The target is a gamma-glutamylcyclotransferase family protein from Pentapetalae, possibly a single domain of it.

Target sequence: MEMRERNEETKPTRSLIFSYGTLKRGFANHVLMQDLFSANDAVFLGAYSTVADLPLVCGPHGVPFLLNLPGSGRHRIRGELYAVSPRGLARIDELEGITLGHYERLPIQLRAERGVKGDCFGGGGAVVEAEAYYAHRSFAEEMWQRKGKVGFGEYTATEAGEYVRRNARPKERSFLEEIRLFVSSPSSSSS

Starting minibinder sequence: QKESEDEEFREEMEELMENLREFIQRFAKNAGSDGYDSPEAEENFEFFLEFFAKQLIALEKERQ

Folding the sequences together gives this model.
Amino acid sequence: MEMRERNEETKPTRSLIFSYGTLKRGFANHVLMQDLFSANDAVFLGAYSTVADLPLVCGPHGVPFLLNLPGSGRHRIRGELYAVSPRGLARIDELEGITLGHYERLPIQLRAERGVKGDCFGGGGAVVEAEAYYAHRSFAEEMWQRKGKVGFGEYTATEAGEYVRRNARPKERSFLEEIRLFVSSPSSSSS
Amino acid sequence: QKESEDEEFREEMEELMENLREFIQRFAKNAGSDGYDSPEAEENFEFFLEFFAKQLIALEKERQ
């Protein structure tokens, strides 16, 4: 196959993005992915799980946070893998509040979910190098402590039941301020 | 054993084929508009096929 754009040294590349939260099919922000599909700025690549155990918790307003805390967590995280154009990536970065200190886009290793079926420690299948949106480092460890070091392996409809869309949240504080207040309060029993 | 490994291979293959089917459905849906001929559509198609092929090769190597 011969394509004219293949002669460009700085040609666009697709980024691999792992979604574990509200961008997933059936969740509140998936409409962004549908817009990207329509523009050919994204394509769904399948269901994937993290190679490592990682903490996944919900913070204020039921917002899911994957925590970049090596050696922590008790679950491989289930999610979805997408290939996105540079244009699509910019839109997802904006939604994830990269410049607002909500999330950081950082590397993650994945395996196809069914490719690791029944083999949690022997792992076959190719490891896929991708990126995921982790909770910003400024609050990740405090979030883990606040949640009593108890997370879950998948953001399902059960976890999403507490999700509050951005436009329905109180306007007295920024989301980052709400996170800071949340992590500084006394730990409560798990919900 | 060998029967359990063959079943696991079958399930993994079924998942890959489902991913392919879903891709084709989305691509055909977009092709019902003029987006089918865009450079972005060509890049998506080429990327997916290369990725899918790599997954098939990795799955076949696991069986070996």
């Amino acid at each position: 196959m011969e394509m004219r754009e293949r002669n460009e040294e700085t040609k666009p590349t697709r980024s691999l993005i792992f979604s574990y939260g509200t961008l997933k099919r059936g969740f509140a922000n998936h409409v962004l992915m549908q817009d990207l599909f329509s523009a050919n700025d994204a394509v769904f690549l399948g269901a994937y799980s993290t190679v490592a155990d990682l903490p996944l918790v919900c913070g204020p307003h039921g917002v899911p946070f994957l925590l970049n805390l090596p050696g922590s967590g008790r679950h491989r995280i289930r999610g979805e893998l997408y290939a996105v154009s540079p244009r699509g990536l910019a839109r997802i970065d904006e939604l994830e509040g990269i410049t607002l200190g909500h999330y950081e886009r950082l590397p993650i290793q994945l395996r196809a979910e069914r490719g690791v079926k029944g083999d949690c420690f022997g792992g076959g299948g190719a490891v896929v190098e991708a990126e995921a949106y982790y909770a910003h480092r400024s609050f990740a460890e405090e979030m883990w402590q606040r949640k009593g070091k108890v997370g879950f392996g998948e953001y399902t409809a059960t976890e999403a039941g507490e999700y509050v869309r951005r436009n329905a949240r109180p306007k007295e504080r920024s989301f980052l301020e709400e996170i800071r207040l949340f992590v500084s309060s006394p730990s409560s029993s798990s919900s | 054993q060998k029967e359990s490994e063959d079943e696991e291979f079958r399930e993994e293959m079924e998942e890959l084929m489902e991913n392919l089917r879903e891709f084709i459905q989305r691509f055909a849906k977009n092709a019902g508009s003029d987006g089918y001929d865009s450079p972005e559509a060509e890049e998506n198609f080429e990327f997916f096929l290369e990725f899918f092929a790599k997954q098939l090769i990795a799955l076949e190597k696991e069986r070996q």

All structures and binding effects described here are computed, and none has been measured.

The first variant makes the binder substitutions E12→W, E22→M, F48→W and F51→Y, and it ranks worse. In the starting design, E12 rests against target R114, E22 forms a salt bridge with target R25, F48 touches target L45, and F51 sits among target L45, Y48, L81 and V128. The variant cannot be placed reliably. Losing a charge pair or crowding a hydrophobic patch could be responsible, but the causes cannot be separated. The start remains the working design.

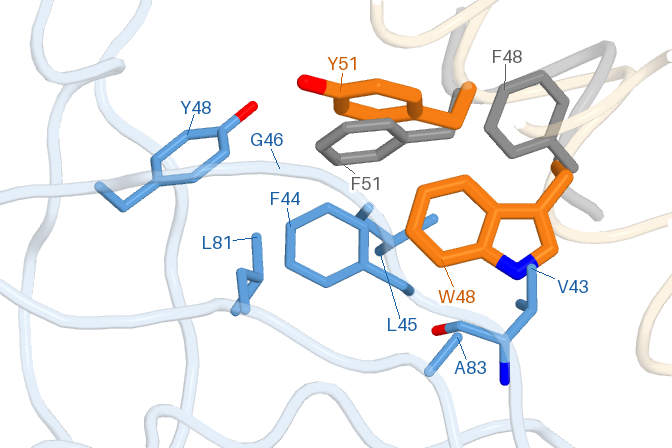
F48→W and F51→Y overlaid on the earlier pose near target L45, Y48 and L81, with old side chains gray, new ones orange and target residues blue. Dashes in these pictures mark polar contacts in a single prediction; only those that persist from model to model count as bonds in the text.

With E3→L and E12→D, the modelled interface improves. Neither residue at position 3 holds a lasting contact. D12 stays against target R114 and adds a salt bridge to it, along with a hydrogen bond to the backbone of target G124. The binder settles differently, trading some hydrogen bonds near target F37 and A42. The shorter acid plausibly positions its charge better, though it is not tested alone. Both substitutions are kept.

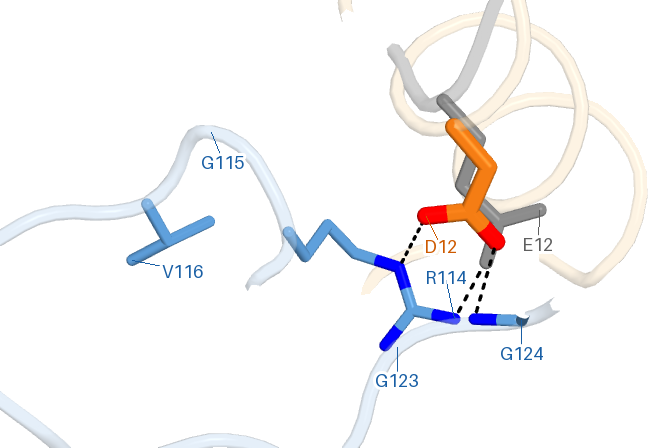
E12→D beside target R114 and G124.

G35→W with N44→T also ranks better. The binder's G35 only grazes the target, whereas W35 lies against target N40. T44 preserves the hydrogen bond and packing with target R14 but gives up the bonds to target N40. Binder E40 gains a salt bridge to target R14 as E22 loses its own to target R25. Added surface from the tryptophan may contribute, and the pair enters the working design.

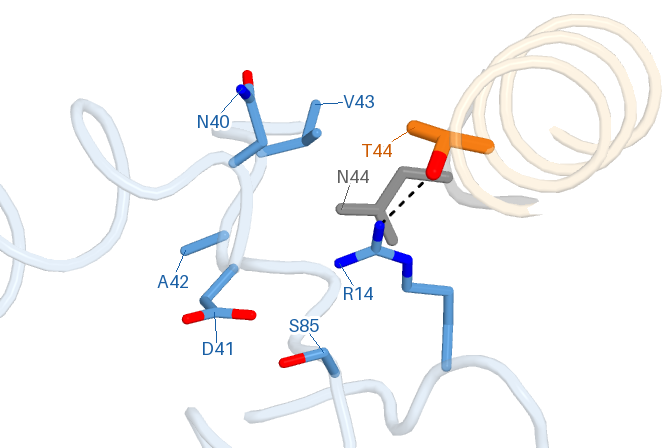
N44→T near target R14, N40 and V43.

The predicted effect of F23→V and E62→F is strongly negative. V23 hardly reaches target V43, which F23 covered. F62 meets target G122 and G123 but cannot replace the hydrogen bond from E62 to the backbone of target G125. Binder D12 and L59 also lose contacts with this loop. A glycine-rich stretch mainly offers backbone groups, so it may suit a polar partner better than a ring. The variant is dropped.

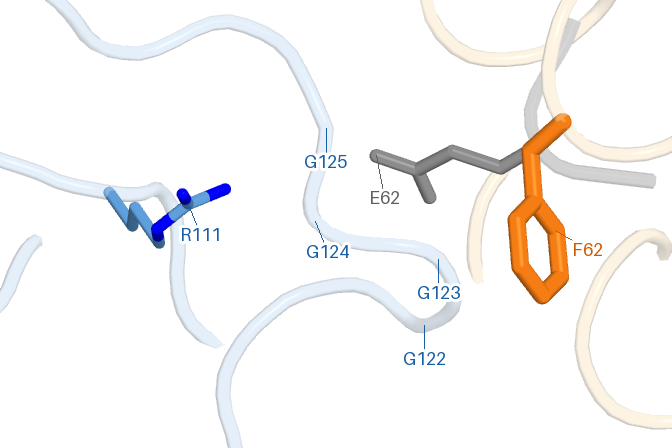
E62→F along the target loop from G122 to G125.

Combining E43→F, T44→A, A58→V and E62→D is computed to be highly unfavorable, and no dependable complex emerges. E43 had little contact, but T44 bonded to target R14, A58 fitted against target G125 and A126, and E62 bonded to the backbone of target G125. Alanine lacks the hydroxyl, valine needs more room and aspartate has less reach, so any of these could matter.

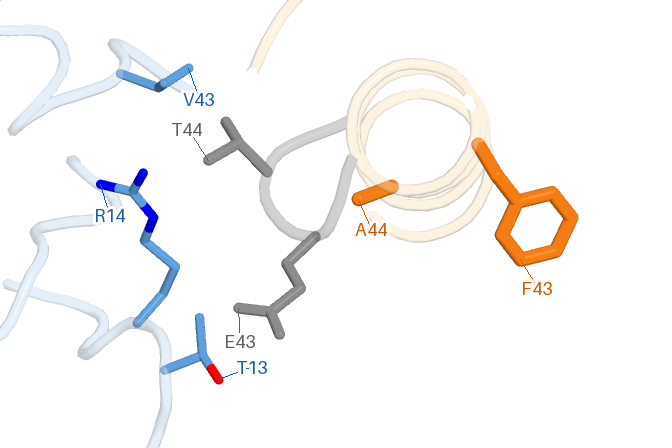
E43→F and T44→A overlaid on the earlier pose beside target T13, R14 and V43.

F48→Q alone ranks far worse. The phenylalanine lies over target V43 and L45, and with glutamine the binder's position becomes uncertain. The likely reason is that a polar amide makes a poor cover for these hydrophobic side chains. F48 stays.

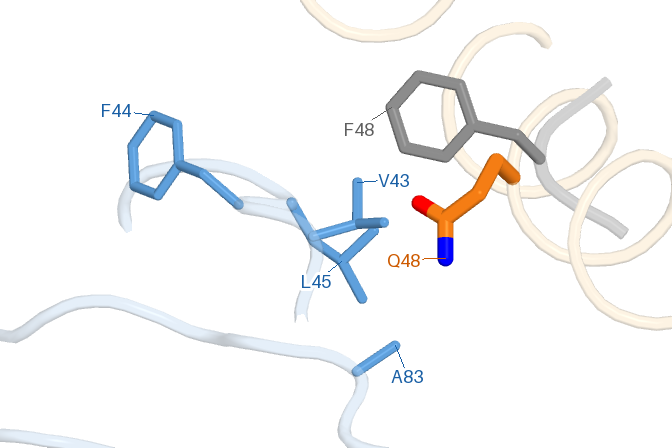
F48→Q next to target V43 and L45.

A variant carrying D12→H, E43→M and K54→R is much inferior by the score, again without a trustworthy placement. E43 and K54 only skim the target, while D12 holds target R114 and the backbone of target G124. Removing that negative charge is the most obvious suspect, although the other substitutions cannot be cleared.

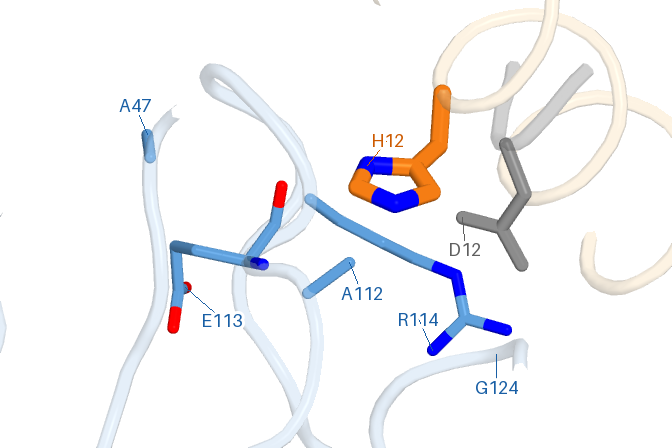
D12→H overlaid on the earlier pose near target R114 and G124.

Under E8→M and A58→S, the modelled interface deteriorates. M8 still touches target R114 but cannot form the salt bridge that E8 made, and binder E40 loses its bridge to target R14. S58 adds hydrogen bonds to the backbone of target G125 and A126. These apparently fail to compensate, since a hydroxyl must give up water to make such bonds. Neither substitution is kept.

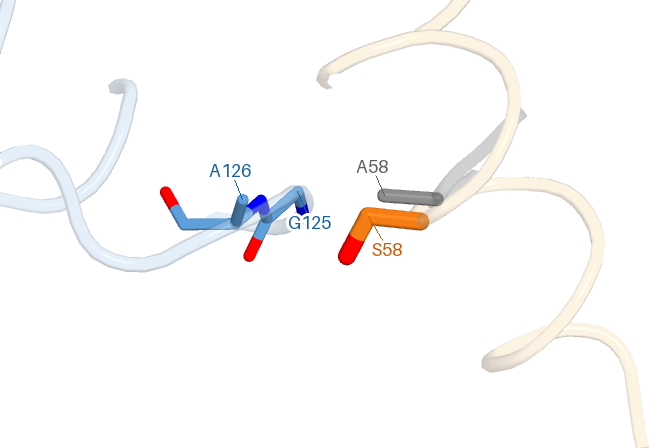
A58→S against target G125 and A126.

The set E18→R, F23→A, E43→D and F48→I has a positive predicted effect. R18, A23 and D43 make only glancing contacts, and I48 retains target V43 while letting go of L45. The binder moves: D12 now bonds to the backbone of target G125 instead of G124, E15 meets target E113, and W35 leaves target N40. Smaller side chains may let the helices reseat, but the contacts do not clearly explain the gain. Unlike glutamine, isoleucine keeps position 48 hydrophobic. The whole set is carried forward.

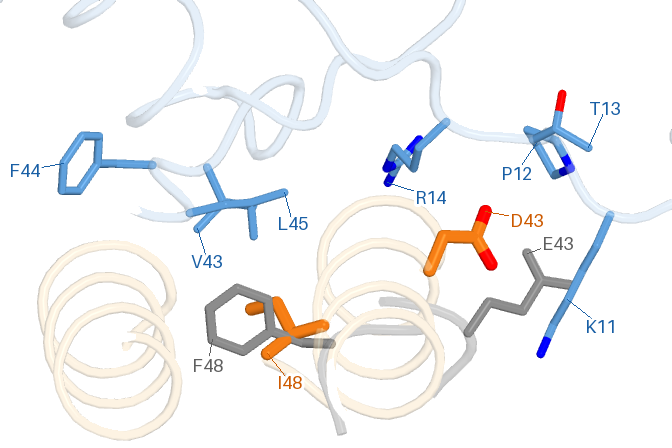
E43→D and F48→I near target K11, R14, V43 and L45.

Q55→E ranks far worse. Q55 brushes target A126 and V128, whereas E55 contacts target Y48 and forms a hydrogen bond with it. Meanwhile binder D12 loses its packing with target G124, and E15 loses contacts with target R114 and G115. Placing a charge at the edge of a hydrophobic patch probably costs more than the new bond returns. Glutamine is retained.

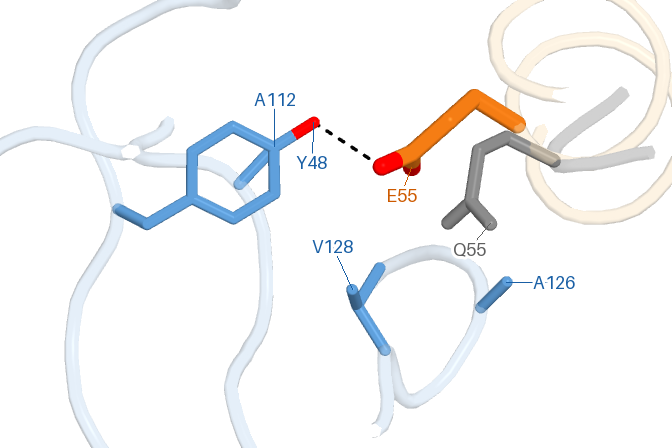
Q55→E among target Y48, A126 and V128.

Together, F47→T, F52→R, Q55→M and E62→L are computed to be very unfavorable, leaving the binding arrangement unresolved. F47 had nestled against target R14, L16 and A83, and F52 against target L45, while Q55 and E62 made only light contact. Swapping the rings for a small polar residue and a charged one plausibly dismantles the hydrophobic center, though no substitution is isolated.

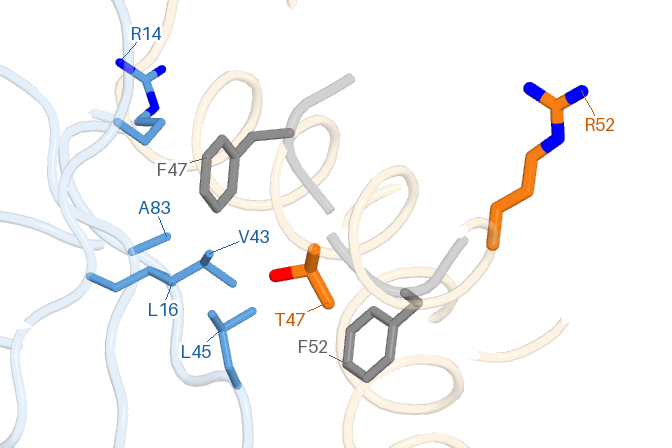
F47→T and F52→R overlaid on the earlier pose near target R14, L16, L45 and A83.

N19→S is inferior by the score. Asparagine lightly touches target L45, G46 and A112, and serine reaches only L45. Such faint contacts explain little, but the longer side chain may fill this space better. N19 stays.

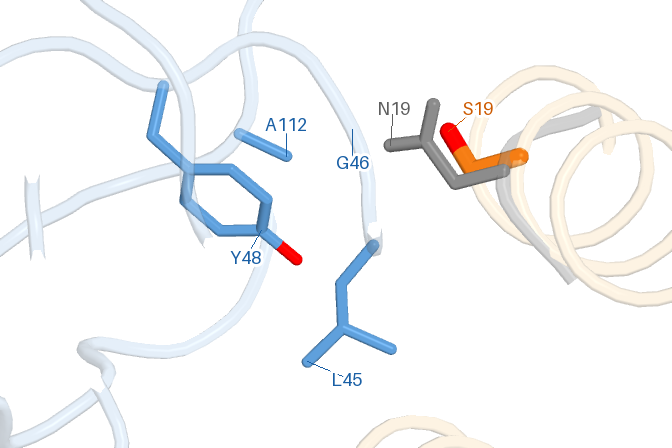
N19→S near target L45, G46 and A112.

For P39→G, E40→Q and E46→F, the predicted effect is negative. Position 39 is away from the target either way. The backbone hydrogen bond between binder position 40 and target R14 disappears, as does the salt bridge from E46 to target K11, and F46 finds no partner. Glycine may also loosen the start of the second helix. The working design is unchanged.

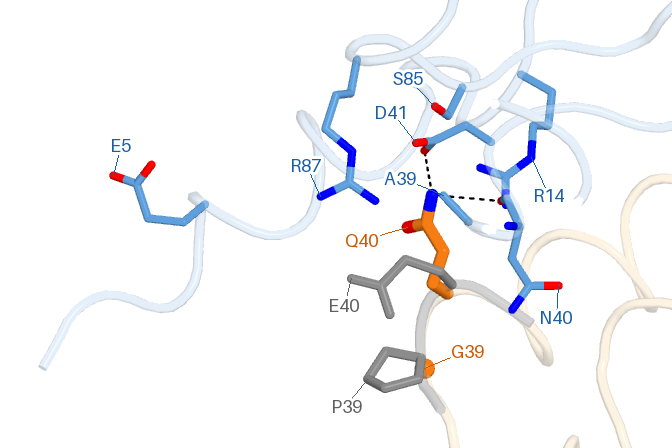
E40→Q and P39→G near target R14 and N40.

E11→L, N30→Q and D34→N make the variant superior by the score. L11 remains at the fringe of target R114, and N34 has no stable contact. Q30 keeps the contact with target F37 and adds a hydrogen bond to the backbone of target A42, plausibly thanks to its extra length. Binder D43 and E46 also gain salt bridges to target R6. Credit cannot be divided, and all are adopted.

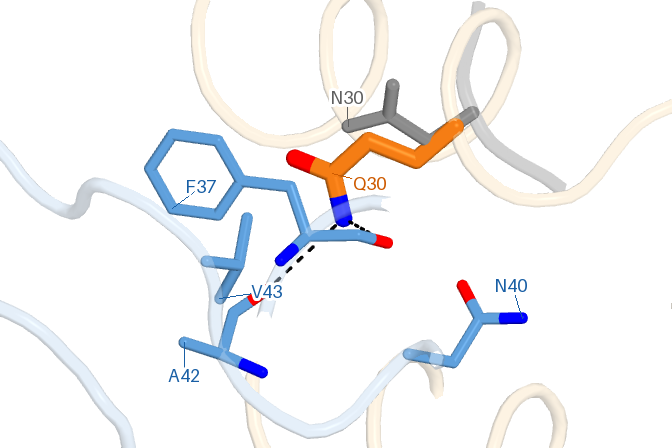
N30→Q beside target F37, N40 and A42.

E15→A ranks better. The glutamate lay against target E113 and R114, while alanine fits against target A112. As the binder repositions, L3 meets target C120, R18 bonds to the backbone of target E113, and N19 closes on target G46, although some polar contacts with target R6, R14 and N40 go. Removing a long acid from beside an acidic target residue probably lets the first helix approach more closely. A15 joins the working design.

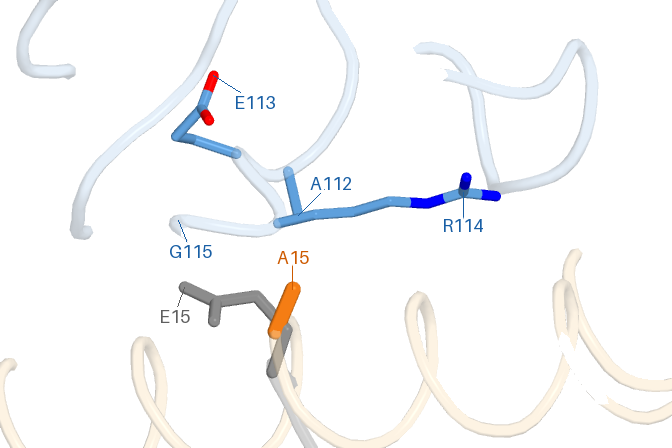
E15→A near target A112, E113 and R114.

With R10→E, L16→F and Q55→E, the modelled interface deteriorates sharply and no reliable complex is obtained. Binder R10 and L16 had little or no contact, but Q55 by now bonds to target Y48 and lies against target A126 and V128. The result is consistent with the earlier penalty for E55, although the other substitutions may add to it.

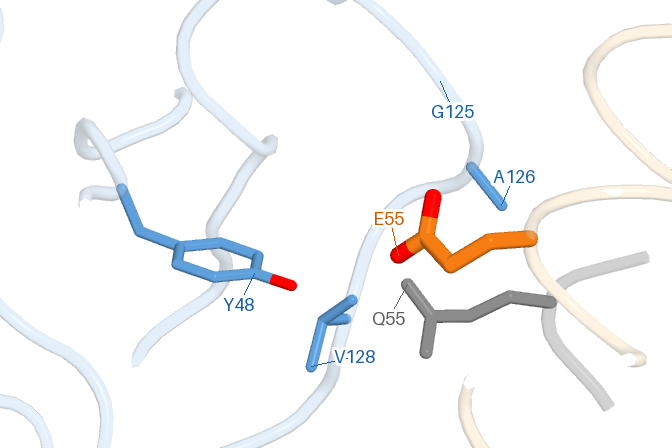
Q55→E near target Y48, A126 and V128.

The best design is therefore the one completed by E15→A. It ranks far better than the start, and its interface is predicted with confidence.

Final sequence: QKLSEDEEFRLDMEALMRNLREAIQRFAKQAGSNWYDSPEAEDTFEFILEFFAKQLIALEKERQ

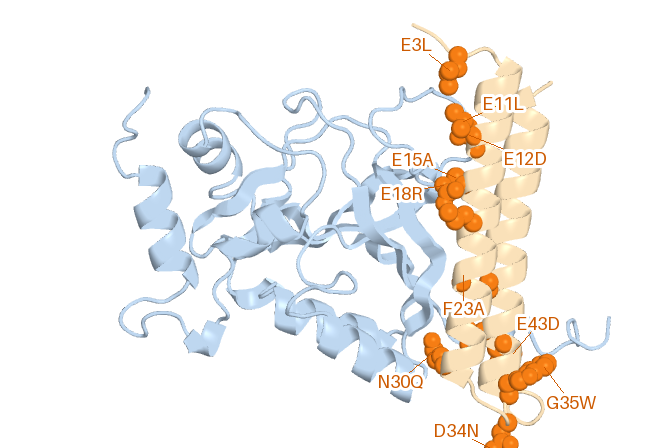
The final complex, with the target pale blue, the binder pale orange and side chains that differ from the start as orange spheres.

For this target, the predictions favor a hydrophobic center in which binder F27, F47, I48, F51 and F52 cover the surface formed by target L16, V43, L45, Y48, L81, A83 and V128. Position 48 accepts phenylalanine or isoleucine, but glutamine is heavily penalized. Small residues suit the close approaches, with alanine at 15 against target A112 and at 58 against target A126. Alanine at 23 also fits, though it arrived with other changes.

Around that center, the predictions favor well-placed polar groups. Binder D12 and E22 pair with target R114 and R25, and T44 bonds to target R14. Binder R18, N19, Q30 and E62 reach exposed target backbone, while neutral Q55 bonds to target Y48. The clearest things to avoid are a polar residue at 48, an acid at 55, glutamate at 15 and shortening N19 to serine. Evidence from combined substitutions also argues against removing the rings at 47 and 52 or the acids at 8, 12, 40 and 46, and against replacing E62.